Designing a minibinder against a Jiella head-tail adaptor protein

The target is a head-tail adaptor protein from Jiella, or possibly one domain of it: MAEAGLLNERIAFDEKVATQGEGGGTVSGFAEQFVVAARRRYLRGGEGVQAARLEGRQPVVLTIRRSSQSQGITPEWRARDARSGVVYEIRSVEPSEDRRDLDLLCEVENP

The starting binder is: MSEEELRKLARIWLRIMNILERVLEEEFPDDPEKQKKILNNEEVMEQFFKYQREMFEGREYSSEEIYKYFKDLVKKIAQ

This is the structural model for those sequences.
Amino acid sequence: MAEAGLLNERIAFDEKVATQGEGGGTVSGFAEQFVVAARRRYLRGGEGVQAARLEGRQPVVLTIRRSSQSQGITPEWRARDARSGVVYEIRSVEPSEDRRDLDLLCEVENP
Amino acid sequence: MSEEELRKLARIWLRIMNILERVLEEEFPDDPEKQKKILNNEEVMEQFFKYQREMFEGREYSSEEIYKYFKDLVKKIAQ
């Protein structure tokens, strides 16, 4: 279980929603569902990890408490740093070994 | 690499990192700066990525093997 003192970031989770665009077509967007404390760990690799990535995207692990809210997260949602606005694309949701936390495999575009 | 392969790589990363962080917390409790310094040590990172590469290629390591190796390495570095 992640120590509470390690959940130092504020991360918003936005659900993917469809809305109608001006041309009558469907436009995808995001609606914030909740903001929680999270731990962020960048998968910083040596050259082997960097060489495995094809598009210069930075893998990130976000760890949050398991709750009725967080159990609804799917890879179609996004995570967003509530302070900086940085967006993380969610690739998988993994329960921790003790099942009190969720580890979210995410990616962010490298600057 | 495909999305599936990237997820596999990241899951392996997460497993190894959680074991290494457990070692660091056990060896240097309440010293996050020391833990960070050792985590960024060249030998530690070199072994980390060796495990990741080999496990991605299908080699199996038990959590106990990985733990013992990192515990010994971290103690050596901290001497």

All structures and binding effects here come from computation, not from measurement.

The first candidate changes binder Glu3 to Arg, Trp13 to Thr, Pro32 to Glu and Glu42 to Pro. It is predicted to bind more weakly than the starting design, which remains the template, the best design so far. Trp13 lies on the binder's first helix and covers target Arg41 and Leu43, a surface that the small threonine cannot match. Proline may also disturb the third helix. The model cannot place this candidate reliably, so these explanations are inferences.

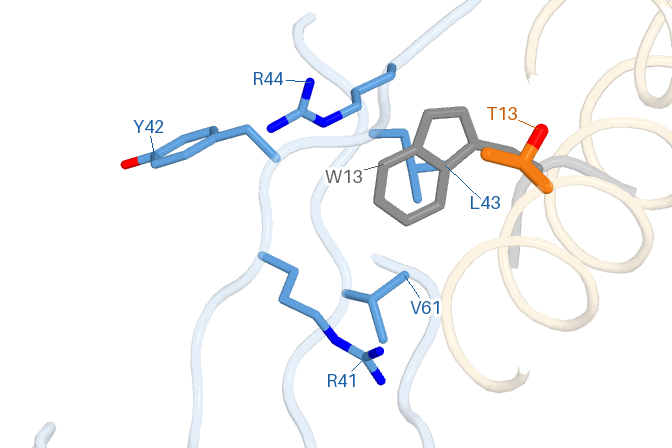
Trp13 to Thr near target Arg41 and Leu43, with the old side chain gray, the new one orange and target residues blue. Each close-up shows one of several predicted models, with close polar atoms joined by dashes; a bond that most other predictions lack is treated as absent in the text.

Next come Glu3 to Tyr, Ala10 to Gly, Arg11 to Lys and Glu21 to Met. Predicted binding is weaker, with no dependable placement on the target. In the template, Glu21 forms salt bridges with target Arg39 and Arg41, which neutral methionine cannot do. Ala10 rests on target Leu105, and glycine both removes that methyl group and tends to loosen a helix.

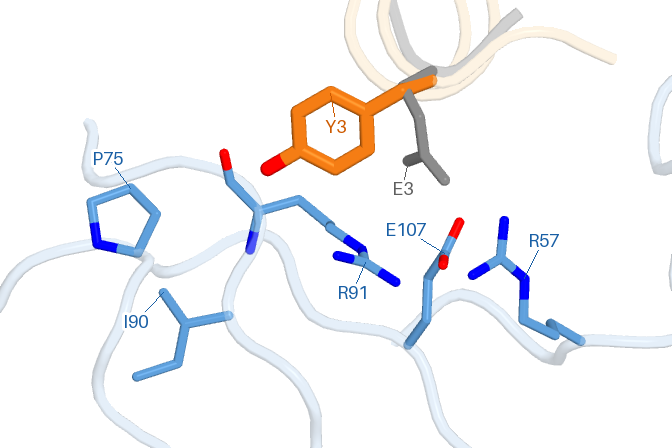
Glu3 to Tyr, overlaid on the template's pose, near target Arg91 and Glu107.

A candidate with Met1 to Asn and Leu14 to Phe is predicted to bind much more weakly. Met1 has no lasting contact, whereas Leu14 fits against Val61 and Asp103 on the target's strands. The rigid phenyl ring may fit poorly there, although no trustworthy structure emerges to confirm it.

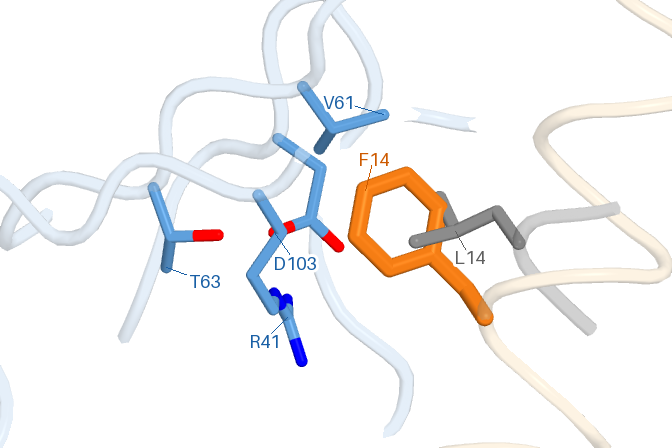
Leu14 to Phe beside target Arg41, Val61 and Asp103.

With Glu3 to Gln and Phe49 to Asn, predicted binding stays about the same. Glutamine removes a negative charge close to target Glu107 and only grazes target Arg91. On the third helix, Phe49 lies against the target loop at Arg44 and Gly45, while asparagine instead hydrogen bonds to the backbone of Gly46. These gains and losses may cancel, and the template is kept.

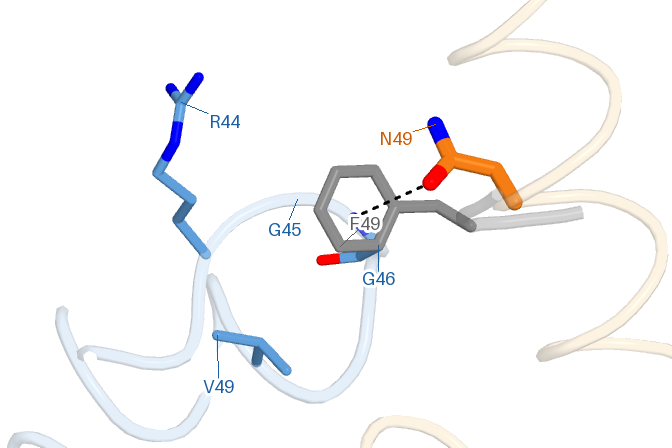
Phe49 to Asn beside target Arg44, Gly45 and Gly46.

Combining Met1 to Gln, Arg7 to Glu, Met17 to Ser and Gln52 to His weakens predicted binding. Of the four original residues, only Arg7 has substantial contacts, with target Arg91 and Leu105. Glutamate might seem a natural partner for Arg91, but it offers less nonpolar surface. With the binding mode uncertain, no single mutation can be blamed.

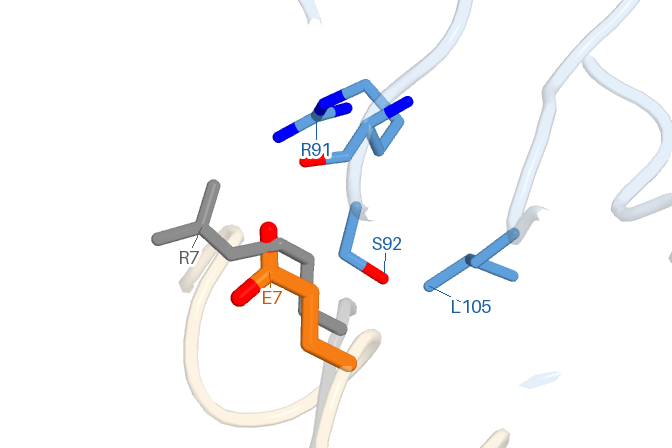
Arg7 to Glu near target Arg91, Ser92 and Leu105.

The next candidate carries Met1 to Ala, Glu3 to Gln, Leu14 to Ile and Asn18 to Asp. It is predicted to bind more weakly, and its position is unresolved. Isoleucine branches closer to the backbone than leucine and may meet target Val61 less well. Asn18 hydrogen bonds to target Arg41, and aspartate could in principle do so too, but it adds a charge in the neighborhood of target Asp103.

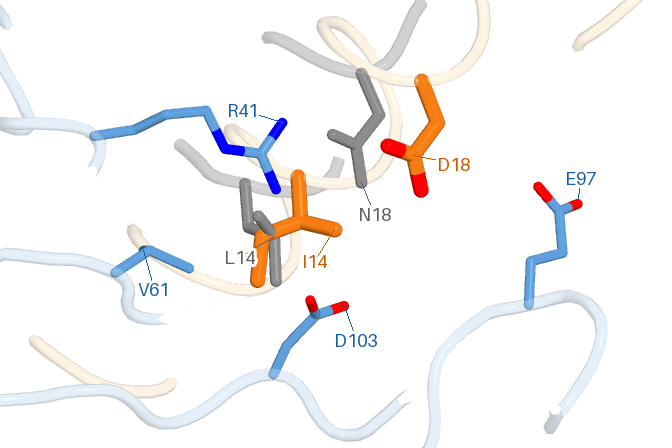
Leu14 to Ile and Asn18 to Asp near target Arg41, Val61 and Asp103.

Trp13 to Thr, Lys36 to Arg, Ile38 to Leu and Phe49 to Tyr together leave predicted binding essentially unchanged, so none is kept. Thr13 still touches target Leu43 but loses Arg41. Tyr49 extends along the target loop to Gly46 and hydrogen bonds to the backbone of Gly45. Binder Met1 gains backbone hydrogen bonds with target Glu55 and Arg57, and binder Leu6 also reaches Arg57. These additions may offset the lost tryptophan surface. Positions 36 and 38 stay clear of the target.

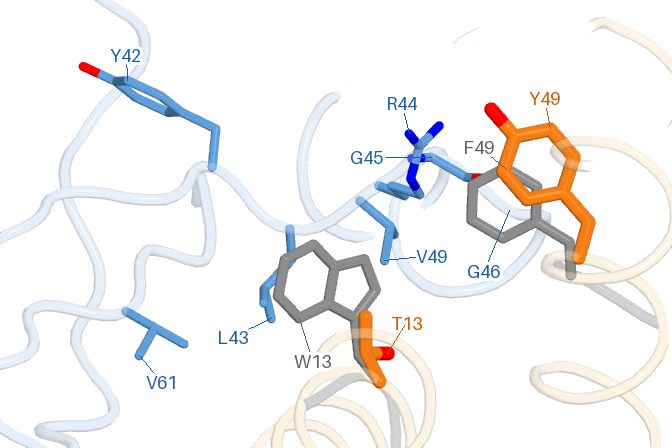
Phe49 to Tyr and Trp13 to Thr around target Leu43, Arg44, Gly45 and Gly46.

Weaker binding is predicted for Leu9 to Phe, Arg11 to Gln, Leu14 to Met and Phe49 to Met. Glutamine cannot reproduce the salt bridge from Arg11 to target Glu94. The flexible methionines also replace side chains already seated on target Val61 and the Arg44 loop. Either could matter, but the model finds no convincing arrangement to inspect.

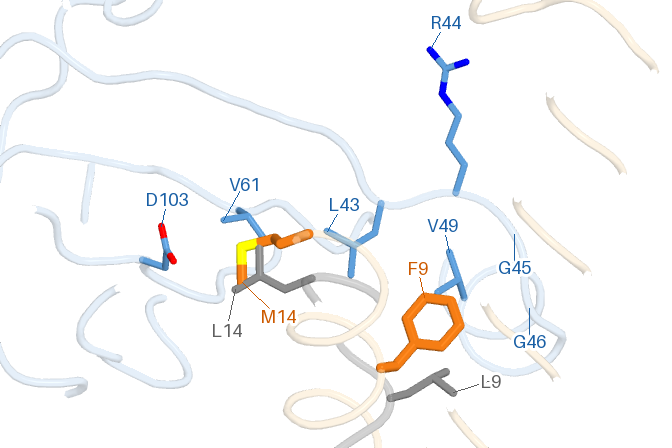
Leu9 to Phe and Leu14 to Met near target Leu43, Val49, Val61 and Asp103.

The pair Leu9 to Val and Glu21 to Ile is also predicted to bind more weakly, without a well-defined complex. Leu9 has no consistent contact in the template, so the likelier cause is the loss of Glu21's salt bridges to target Arg39 and Arg41. Both new residues also favor helices less than those they replace.

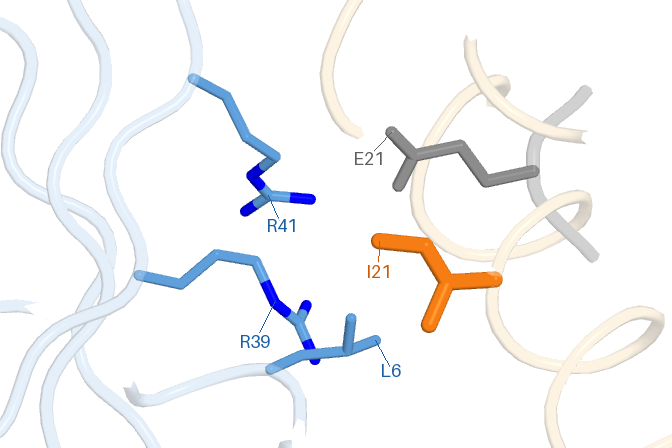
Glu21 to Ile beside target Arg39 and Arg41.

Met1 to Phe with Phe49 to Tyr makes little difference to predicted binding. Phe1 now lies against target Glu47 and Gly48, and Tyr49 keeps the loop contacts while hydrogen bonding to the backbone of target Arg44. Added contacts do not guarantee a better design, and the starting binder is still the template.

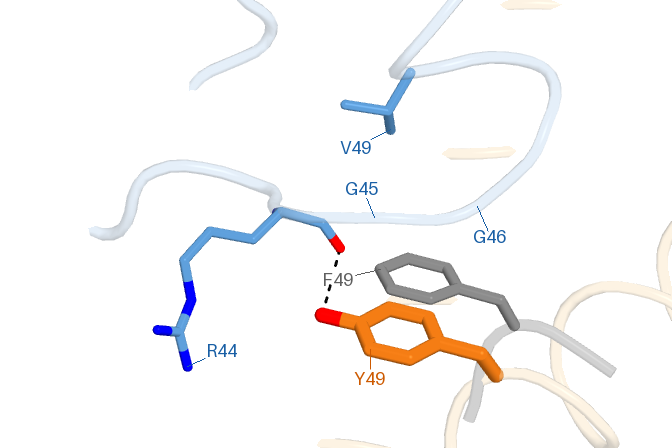
Phe49 to Tyr beside target Arg44, Gly45 and Gly46.

The candidate with Met1 to Glu and Arg7 to Ile is predicted to bind much more tightly and becomes the template. Glu1, like the methionine, forms no persistent contact. Ile7 gives up target Leu105 but stays against target Arg91, whose long hydrocarbon stem suits a nonpolar neighbor. The change removes a positive charge beside that arginine, and binder Glu3 now forms a salt bridge with it. Relief of repulsion is a plausible reason for the gain, although neither mutation is tested alone.

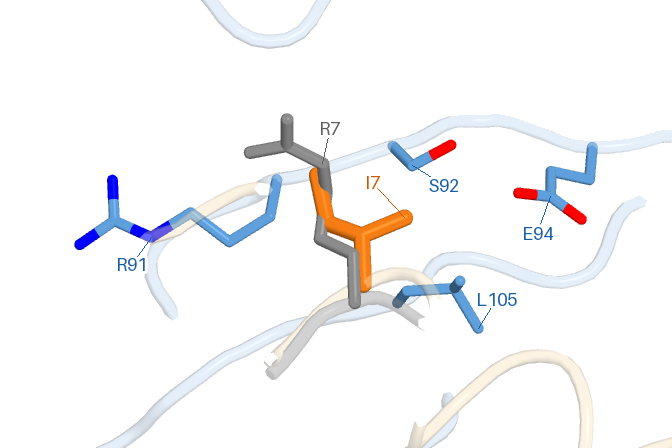
Arg7 to Ile near target Arg91, Glu94 and Leu105.

On this new template, Glu1 to Asp, Glu3 to Asn, Leu14 to Phe and Met45 to Arg greatly weaken predicted binding. Asparagine cannot keep Glu3's salt bridge to target Arg91, and phenylalanine again replaces the leucine on target Val61. Both are suspects, but the candidate's placement is too doubtful to separate them.

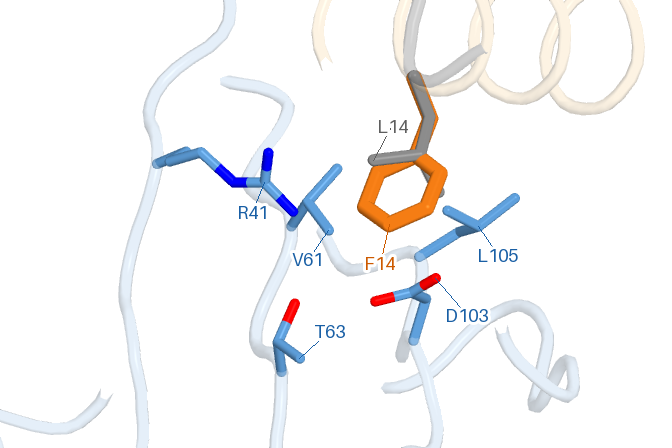
Leu14 to Phe, overlaid on the template's pose, near target Val61, Asp103 and Leu105.

Another candidate brings Glu1 to Gln, Leu14 to Ala, Glu21 to Asn and Phe56 to Met. Its predicted binding is far weaker, and it has no clear resting place. Alanine probably leaves a gap over target Val61 and Asp103, while asparagine lacks the charge that pairs with target Arg39 and Arg41.

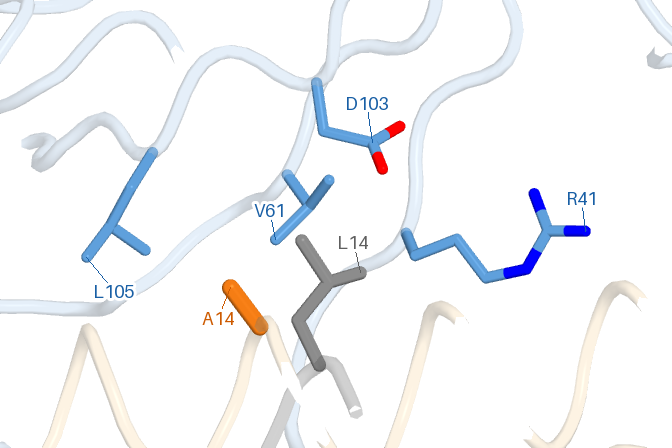
Leu14 to Ala near target Val61 and Asp103.

Ile7 to Arg, Trp13 to Phe, Leu14 to Asn and Met17 to Asp give a candidate predicted to bind far more weakly. It restores the positive charge beside target Arg91, shrinks the ring on target Arg41 and Leu43, and puts a polar group where leucine meets target Val61. Losing so much nonpolar surface from one helix may explain why no reliable complex appears.

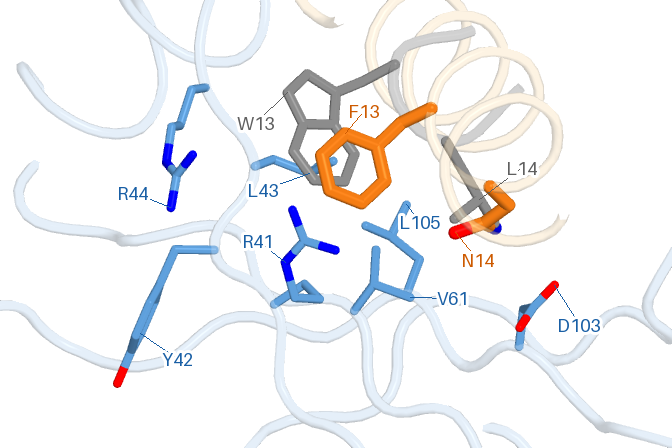
Trp13 to Phe and Leu14 to Asn near target Arg41, Leu43 and Val61.

With Glu1 to Asp, Ala10 to Met, Arg22 to Gln and Phe49 to Tyr, the binder is predicted to bind much more tightly, and all four mutations pass into the template. Ala10 reaches only target Leu105, whereas the long, flexible Met10 also meets Leu43, Pro59 and Val60. Phe49, which in the outgoing template touches only target Gly46, gives way to a tyrosine that spans Arg44 to Gly46 and hydrogen bonds to the Arg44 backbone. Positions 1 and 22 have no regular partner. Since earlier candidates with Tyr49 show no gain, filling the hydrophobic patch with Met10 is the likeliest cause, though it is not isolated.

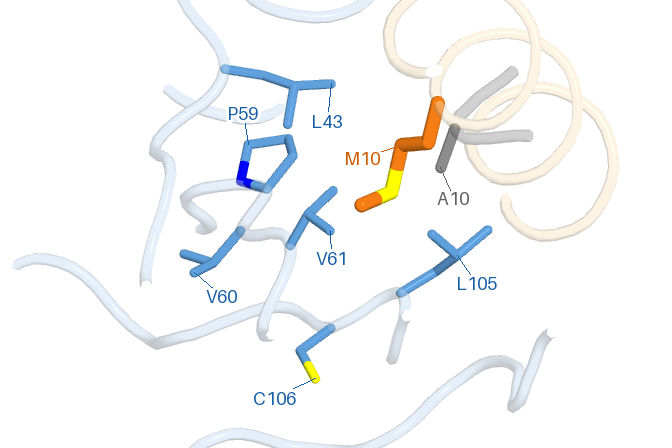
Ala10 to Met among target Leu43, Pro59, Val60 and Leu105.

Changing Ile7 to Leu and Met10 to Glu makes predicted binding much weaker. The binder adopts a different pose, and Leu7 loses the contact with target Arg91. Glu10 touches target Leu43 and hydrogen bonds to the Arg44 backbone, but leaves Pro59, Val60 and Leu105. A charged group probably suits this nonpolar patch poorly.

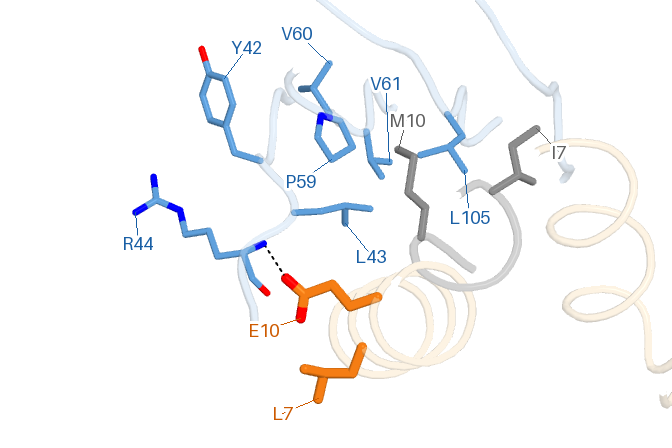
Met10 to Glu and Ile7 to Leu near target Leu43, Arg44, Pro59 and Leu105.

Gln22 to Arg and Pro32 to Glu have no appreciable effect on predicted binding. Neither position engages the target before or after the change, and the template stands.

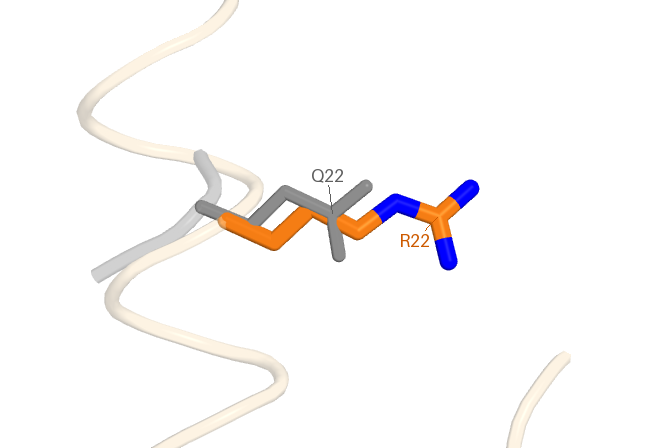
Gln22 to Arg, with no target residue near enough to be drawn.

The best design carries Met1 to Asp, Arg7 to Ile, Ala10 to Met, Arg22 to Gln and Phe49 to Tyr. It is predicted to bind much more tightly than the starting binder, with a confidently modelled interface. Its sequence is: DSEEELIKLMRIWLRIMNILEQVLEEEFPDDPEKQKKILNNEEVMEQFYKYQREMFEGREYSSEEIYKYFKDLVKKIAQ

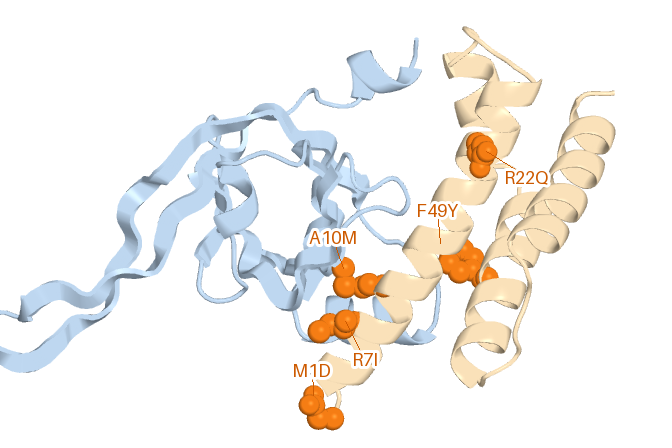
The final complex, with the target pale blue, the binder pale orange and side chains that differ from the start as orange spheres.

Against this target, the predictions favor a first helix with a nonpolar center. Met10 fills the patch of target Leu43, Pro59, Val60 and Leu105, and Ile7 lies against target Arg91. Leu14 covers target Val61, and every candidate that replaces it is predicted to bind more weakly, though always with other mutations present. Binder Leu6 meets target Pro59 and Glu107, Leu9 meets target Gly48 and Val49, and Trp13 covers target Arg41 and Leu43, although one candidate tolerates its loss.

Around this center, the predictions favor complementary polar groups: binder Arg11 for target Glu94, binder Glu21 for target Arg39 and Arg41, and binder Asn18 for Arg41. On the third helix, Tyr49 offers a ring and a hydrogen bond to the target's glycine-rich loop, though that position accepts other residues. The changes to avoid, as far as these combined mutations show, are a charge at position 7 or 10, a different size or shape at 14, and removal of the charge at 11 or 21.